# Fitting a nanobody to an LpdD-like protein

How does a binder grip a surface where lysines and acidic side chains lie among small hydrophobic patches? Covering a charge costs it some of its surrounding water, so close packing has to be balanced with suitable polar partners. This is the problem posed by a largely helical site on an LpdD-like chaperone-like domain-containing protein from Methanosarcinaceae.

Target sequence: MKTSKTIGRLTLLLEGKEVGSDLLVTLTGGKAHIGAAALAYPDKETGRITASVLSAPGHKEEKIALDGAKTLSKETKKTVLFAAGIHLDDISAEEIEEINKTCAEMVQNCLKNLD

Starting nanobody: EVQLVESGGGLVQAGGSLRLFCAASGFTFRNRRMAWLRQAPGKRREWVADIYILGDTDYADSVKDRFTISRDNAKNTVSLQMNSLKPEDTAIYFCARRDPVWGDDRIGGEEDYNYWGQGTQVTVSS

In silico complex, binder last:
């Protein structure tokens, strides 16, 4: 599964594939890389999603990776590994806010098969 | 413009079977988690079963092994097969859609279902 959205000077690309019964999802933009990754899975005993996140040094995509993994796990009942890497030179506070909003929208619709 | 229309309810004897259908329109069905809930006379609405985006399911303990929830993404329908029906299954059954909340880690709950159909009556006689 693959979808993209352009906001200003940035194109965000969301991709997903199955790893057995689990999901591997990537969200990239600008100079693609991996800045953070999160693993999330449902815990039936607590009624909650359990999640952990790792960040590369100097990268701040951890909230996107964590929230994306938790949301996808909650909606699919599957284990999800979510990797995020977004890079823009001289990024503004307004651009960061718009990126976060767009990422949330893209993940919430990520299983959409057609445009 | 979101519409959920339940059908298939009726009167059935105890031990019998019934299949409920829910027709969905006005949204992208295949990317929404769907549920059946029910409300017996004088009682609060209770959760019956969930079906997740990729087909996994969960059931209330009271209906586990008797009810089966399923979905057909080509027809935009959710179904509930009810076997071994008991008088306590008598209720109005509702089809519901759940909208995802970004970053929330709660798996479920009645308050998480934002759109409901009008319901279909199931009456199980002894």
């Amino acid at each position: 599964m693959k979808t993209s959205k352009t906001i200003g000077r940035l194109t965000l690309l969301l991709e997903g594939k199955e790893v057995g019964s689990d999901l591997l999802v990537t969200l990239t933009g600008g100079k693609a890389h991996i800045g953070a990754a999160a693993l999330a899975y449902p815990d039936k005993e607590t009624g909650r999603i359990t999640a952990s996140v790792l960040s590369a040094p100097g990268h701040k995509e951890e909230k996107i990776a964590l929230d994306g993994a938790k949301t996808l796990s909650k909606e699919t009942k599957k284990t999800v590994l979510f990797a995020a890497g977004i890079h823009l030179d001289d990024i503004s506070a307004e651009e960061i806010e718009e990126i976060n909003k767009t990422c949330a929208e893209m993940v919430q619709n990520c299983l959409k098969n057609l445009d | 413009e979101v519409q959920l229309v339940e059908s298939g309810g009726g009167l059935v004897q105890a031990g019998g079977s019934l299949r409920l259908f829910c027709a969905a329109s006005g949204f992208t069905f295949r990317n929404r988690r769907m549920a059946w809930l029910r409300q017996a006379p004088g009682k609060r609405r209770e959760w019956v079963a969930d079906i997740y985006i990729l087909g996994d399911t969960d059931y209330a303990d009271s209906v586990k092994d008797r009810f089966t929830i399923s979905r057909d993404n080509a027809k935009n329908t959710v179904s509930l097969q009810m076997n071994s029906l008991k008088p306590e299954d008598t209720a109005i059954y509702f089809c519901a859609r759940r909208d995802p909340v970004w970053g929330d880690d709660r798996i479920g709950g009645e308050e998480d279902y934002n759109y409901w159909g009008q319901g279909t009556q199931v009456t199980v006689s002894s």

All structures and binding changes here are computed, with none measured experimentally. Residues are numbered sequentially along each chain, without an antibody numbering scheme. Each design is compared with the parent sequence, meaning the best so far.

## 1. V101Y

Problem: What happens when the binder's Val101, in CDR3, becomes tyrosine?

Solution: Predicted binding is reduced. Valine only grazes target Thr71, Lys74 and Gln108. The larger ring may not fit, but the design gives no reliable pose in which to check this.

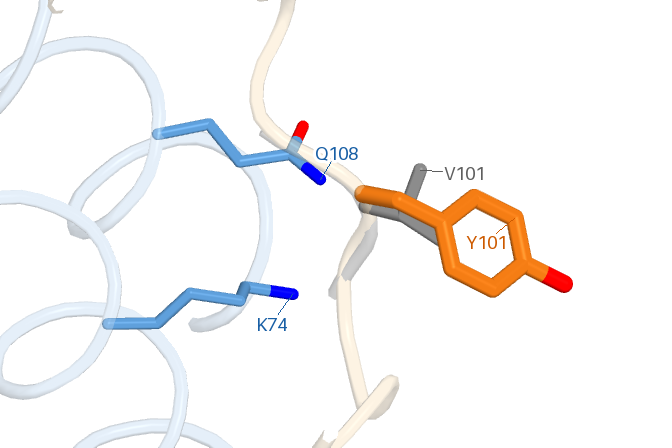
V101Y near target Lys74 and Gln108, with the old side chain gray, the new one orange and target residues blue. Only one of the repeated predictions is pictured each time, with dashes for its possible hydrogen bonds; some don't hold up in repeat predictions, and the text doesn't count them.

## 2. I107L

Problem: Does it matter if CDR3's Ile107 becomes its isomer, leucine?

Solution: Predicted binding is essentially unchanged, and the parent sequence stays. Both residues rest against target Pro42, Gly47, Arg48 and Ile49 and form a main-chain hydrogen bond with Gly47. This patch apparently accepts either branching pattern.

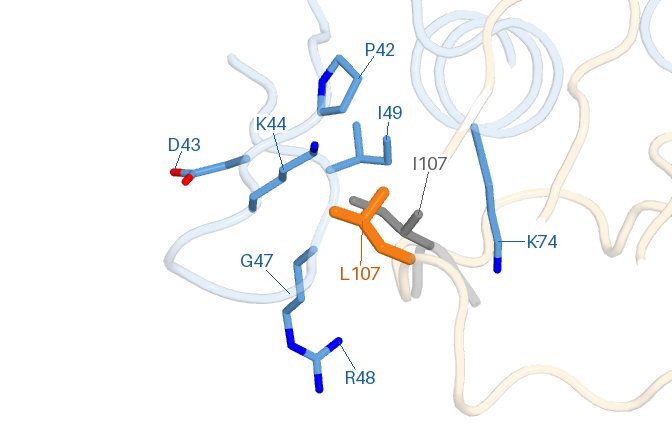
I107L among target Pro42, Gly47, Arg48 and Ile49.

## 3. W102Y

Problem: How does tyrosine compare with Trp102 in CDR3?

Solution: The predicted effect is about neutral, so tryptophan remains. It covers target Asp67, Gly68, Thr71, Ala104 and Val107 and hydrogen-bonds to Asp67. Tyrosine loses that bond and trades Gly68 for target Gln108, while binder Asp104 loses its salt bridge to target Lys74. Aromatic coverage of these helices may matter more than the hydrogen bond.

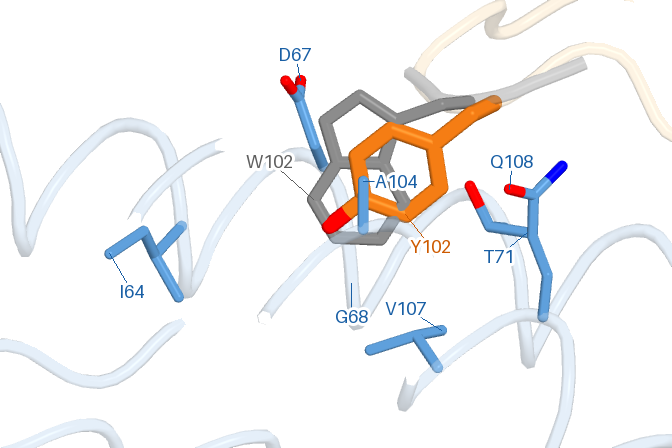
W102Y with target Asp67, Thr71, Ala104, Val107 and Gln108.

## 4. W102M

Problem: What if the same tryptophan becomes methionine?

Solution: Predicted binding is reduced. Methionine still reaches target Asp67, Thr71 and Ala104, but loses Gly68, Val107 and the hydrogen bond. Since tyrosine manages without that bond, the missing flat ring is the likelier cause.

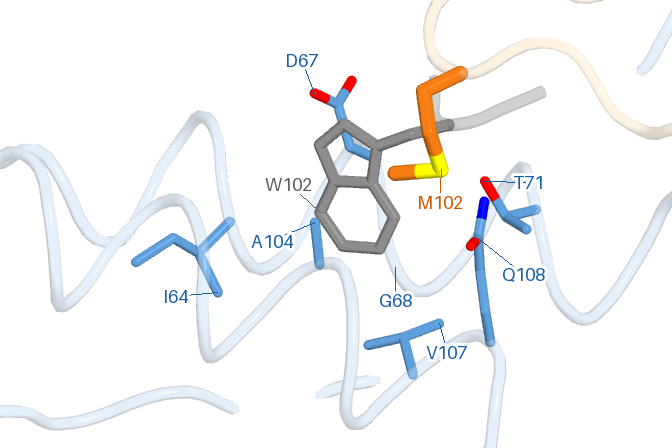
W102M with target Asp67, Gly68, Thr71, Ala104 and Val107.

## 5. Y52E/D56E

Problem: What follows when glutamates replace Tyr52 and Asp56 in CDR2?

Solution: The predicted effect is strongly negative, and no dependable pose emerges. In the parent sequence, Tyr52 lies across target Glu75, Thr76 and Lys77, while Asp56 pairs with target Lys78. Replacing a ring with an acid near Glu75 is plausibly costly, though either mutation could contribute.

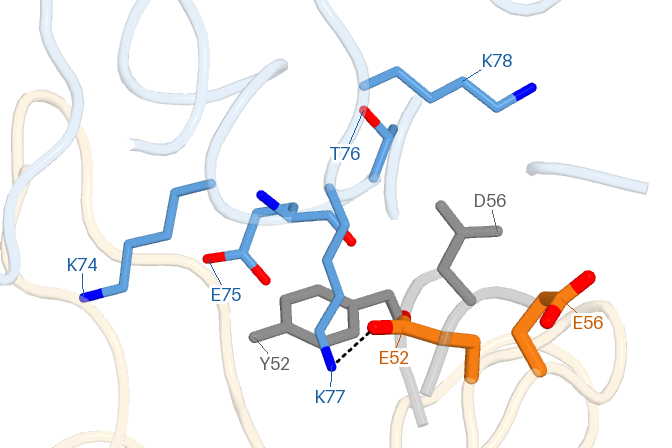
Y52E/D56E beside target residues Lys74 through Lys78.

## 6. N31T/R106D

Problem: How does threonine at CDR1's Asn31 combine with a charge reversal at CDR3's Arg106?

Solution: Predicted binding is improved, and both mutations are carried forward. Thr31 gives up asparagine's packing against target Leu111 and only brushes Gln108. Binder Asp106 gains a backbone hydrogen bond to target Lys74, as binder Asp104 loses its own. The old arginine skimmed target Arg48 and Lys74, so an acid may suit this positive neighbourhood better, but neither mutation is tested alone.

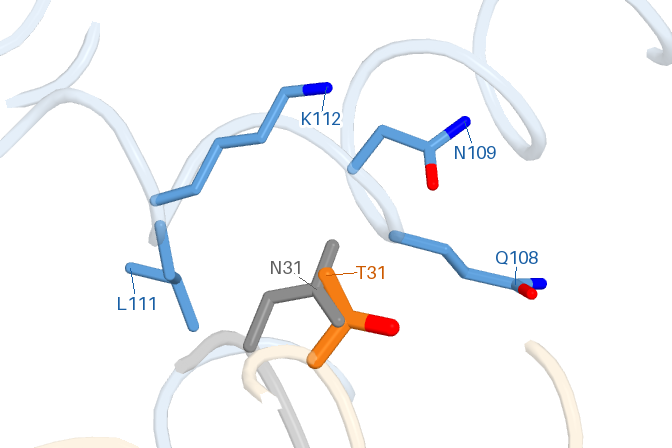
N31T near target Gln108, Leu111 and Lys112.

## 7. R30K/Y52A

Problem: What comes of lysine at CDR1's Arg30 together with alanine at CDR2's Tyr52?

Solution: Predicted binding is sharply reduced, with no trustworthy pose. In the parent sequence, Arg30 hydrogen-bonds to the backbone of target Lys112, and Tyr52 spans target Lys74 through Lys77. Alanine probably cannot cover that stretch, although R30K may share the blame.

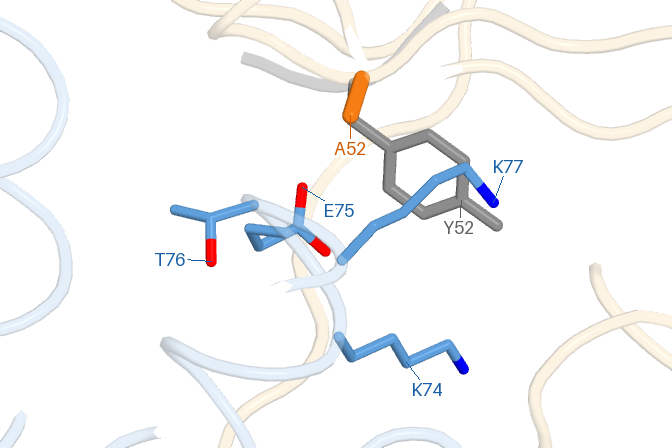
Y52A beside target Lys74, Glu75, Thr76 and Lys77.

## 8. G109S

Problem: Does serine in place of CDR3's Gly109 make a difference?

Solution: The predicted effect is positive, and serine joins the parent sequence. Neither residue touches the target consistently, and binder Arg33 loses its hydrogen bond to target Lys74, so the contacts do not explain the gain.

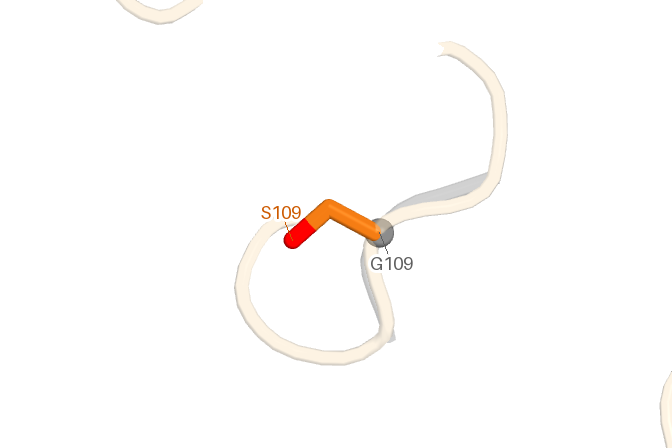
G109S, with no target residue close enough to draw.

## 9. D105S

Problem: What does serine do in place of CDR3's Asp105?

Solution: It greatly reduces predicted binding. Aspartate forms a salt bridge with target Arg48, pairs backbones with Ile49, and sits against Ile49 and Lys70. Serine has only a backbone hydrogen bond to target Lys74, suggesting that the charge helps hold the loop against the target strand.

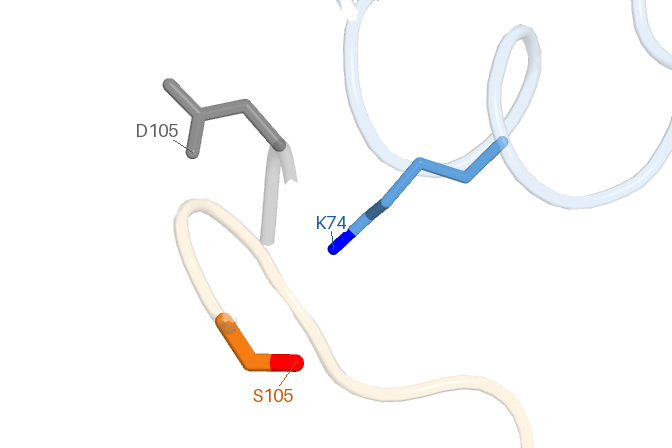
D105S near target Lys74, with the old binder laid onto the new pose.

## 10. G108Y

Problem: How does the design fare when CDR3's Gly108 becomes tyrosine?

Solution: Predicted binding is improved, and the mutation is kept. Tyrosine settles against target Gly47, which the binder's glycine scarcely reached. Having no side chain, Gly47 leaves its backbone open to a ring. This packing may outweigh losses elsewhere, including binder Asp58's salt bridge to target Lys77.

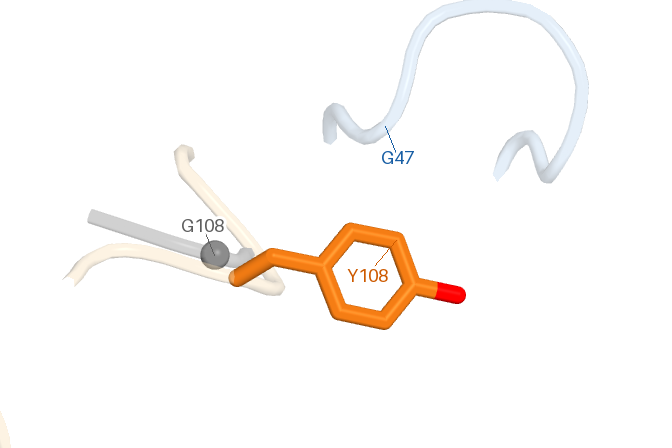
G108Y beside target Gly47.

## 11. W102M/D112E

Problem: Within CDR3, what if methionine replaces Trp102 while Asp112 lengthens to glutamate?

Solution: The predicted effect is negative. Methionine again loses contact with target Gly68 and the hydrogen bond to Asp67. Binder Glu112 preserves the salt bridge with target Lys74 but approaches the like charge of Glu75. W102M was unfavourable alone, and the share due to D112E is unclear.

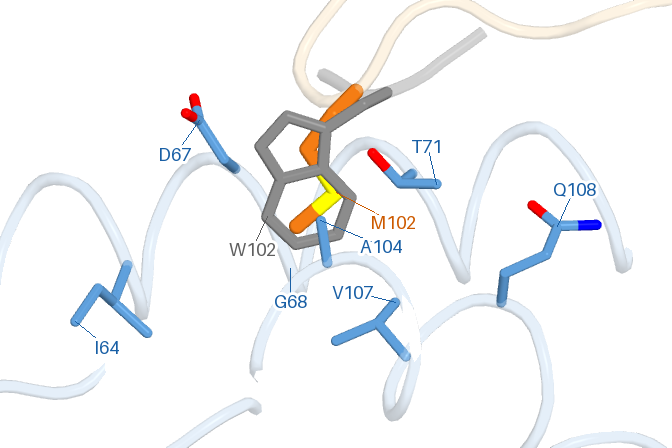
W102M among target Asp67, Gly68, Thr71, Ala104 and Val107.

## 12. I107G

Problem: What is the effect of glycine at CDR3's Ile107?

Solution: Predicted binding is greatly reduced. The packing against target Pro42 and Gly47 through Ile49 dwindles to a glancing contact with Arg48, and the hydrogen bond to Gly47 disappears. Binder Asp105 also lets go of target Arg48 and Ile49, so a bulky hydrophobic side chain seems to anchor this whole segment.

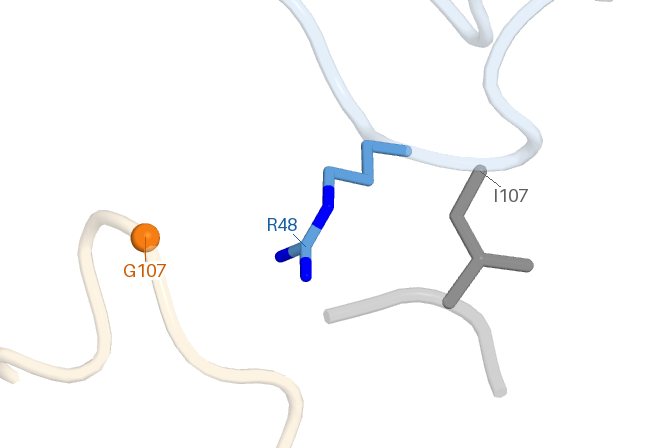
I107G near target Arg48, with the old binder laid onto the new pose.

## 13. D104K/I107G

Problem: What if that glycine comes with lysine at CDR3's Asp104?

Solution: The predicted effect is strongly negative. Gly107 makes no lasting target contact, and Lys104 replaces the salt bridge to target Lys74 with a backbone hydrogen bond. Because I107G alone is so damaging, the cost of the charge reversal cannot be judged.

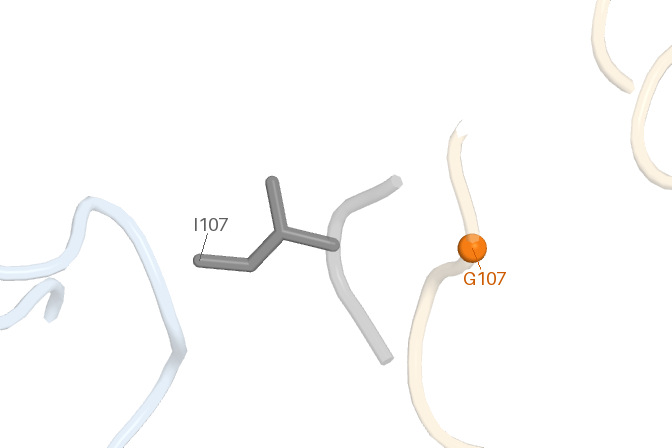
I107G, with the old binder laid onto the new pose and no target residue near enough to draw.

## 14. D105W

Problem: How does tryptophan compare with CDR3's Asp105?

Solution: Predicted binding falls steeply, and the binder cannot be placed with confidence. Tryptophan may crowd the site, but like serine it also lacks the charge to pair with target Arg48.

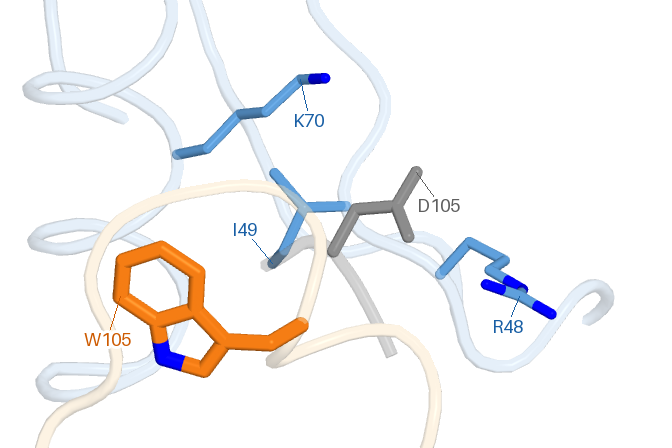
D105W laid onto the earlier design's pose, near target Arg48, Ile49 and Lys70.

## 15. Y52H

Problem: What happens when histidine replaces CDR2's Tyr52?

Solution: Predicted binding is reduced. Histidine touches the same target residues, Glu75, Thr76 and Lys77, and binder Arg33 even gains a salt bridge with Glu75. The contacts offer no clear reason, though a smaller, more polar ring may pack less well.

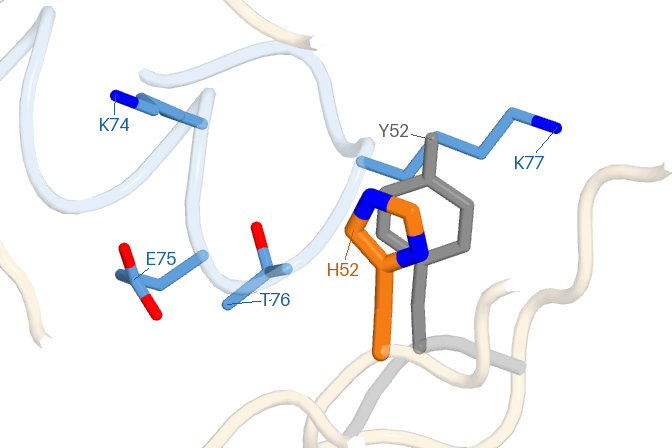
Y52H beside target Lys74, Glu75, Thr76 and Lys77.

## 16. F29V

Problem: What follows when CDR1's Phe29 becomes valine?

Solution: The predicted effect is positive, making this the parent sequence. Neither residue holds a steady contact with the target, and binder Ile53 loses some packing against target Glu75 and Thr76. CDR1 may settle differently, but the contacts leave the gain unexplained.

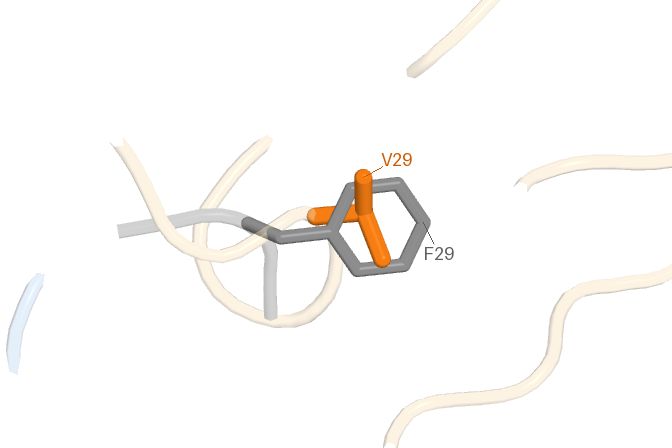
F29V, with no target residue within drawing range.

## 17. D58G

Problem: Does glycine at CDR2's Asp58 change anything?

Solution: Predicted binding is reduced. In this parent sequence, aspartate forms a salt bridge with target Lys44, whereas glycine merely grazes target Lys77. Binder Tyr59 also loses its backbone hydrogen bond to Lys44, suggesting that the acid helps secure this target loop.

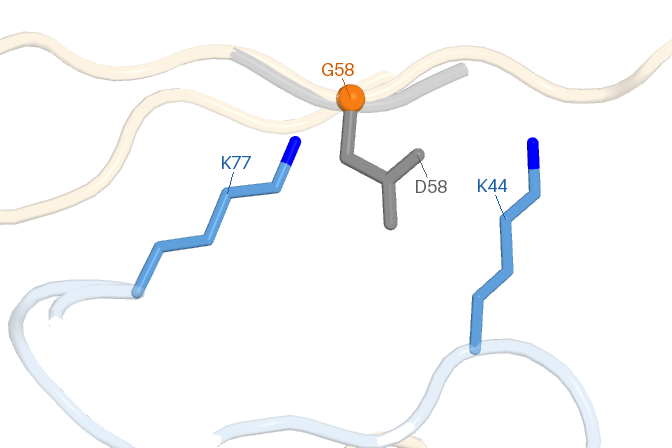
D58G with target Lys44 and Lys77.

## 18. I53L/D105P

Problem: How does leucine at CDR2's Ile53 combine with proline at CDR3's Asp105?

Solution: The predicted effect is strongly negative. Leucine retains the backbone bond to target Glu75 and contact with Leu111, adding packing against Glu75 and Leu114. Proline loses all of aspartate's steady contacts. With neither a charge nor a backbone NH, it is the likelier cause, although it is not tested alone.

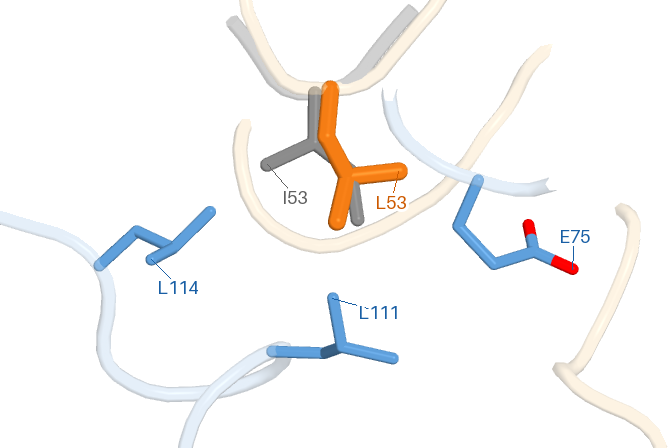
I53L near target Glu75, Leu111 and Leu114.

## What this target wants

The best sequence is design 16, which carries F29V/N31T/R106D/G108Y/G109S. Its predicted binding is greatly improved over the start, and its interface is modelled with confidence.

Final nanobody: EVQLVESGGGLVQAGGSLRLFCAASGFTVRTRRMAWLRQAPGKRREWVADIYILGDTDYADSVKDRFTISRDNAKNTVSLQMNSLKPEDTAIYFCARRDPVWGDDDIYSEEDYNYWGQGTQVTVSS

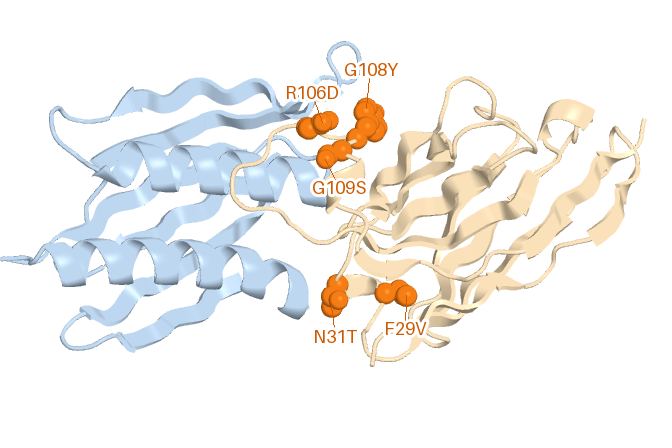
The final complex, with the target pale blue, the binder pale orange and side chains that differ from the start as orange spheres.

In CDR3, the predictions favour an aromatic ring at position 102 against the target helices, aspartate at 105 facing target Arg48, and isoleucine or leucine at 107 over target Pro42 and Gly47 through Ile49. Binder Tyr108 extends that packing, while Asp104, Asp106 and Asp112 gather around target Lys74.

In CDR2, they favour tyrosine at 52 across target Glu75 through Lys77, and aspartate at 58 near target Lys44. Binder Val29 and Ser109 help without steady target contact, while Thr31 and Asp106 are supported only as a pair.

The predictions argue against removing the binder's charge at 105 or 58, stripping the side chain from 107, shrinking the ring at 52, and placing methionine at 102 or tyrosine at 101. Overall, they favour a binder that meets the target's basic residues with acids and supports those pairs with broad hydrophobic packing nearby.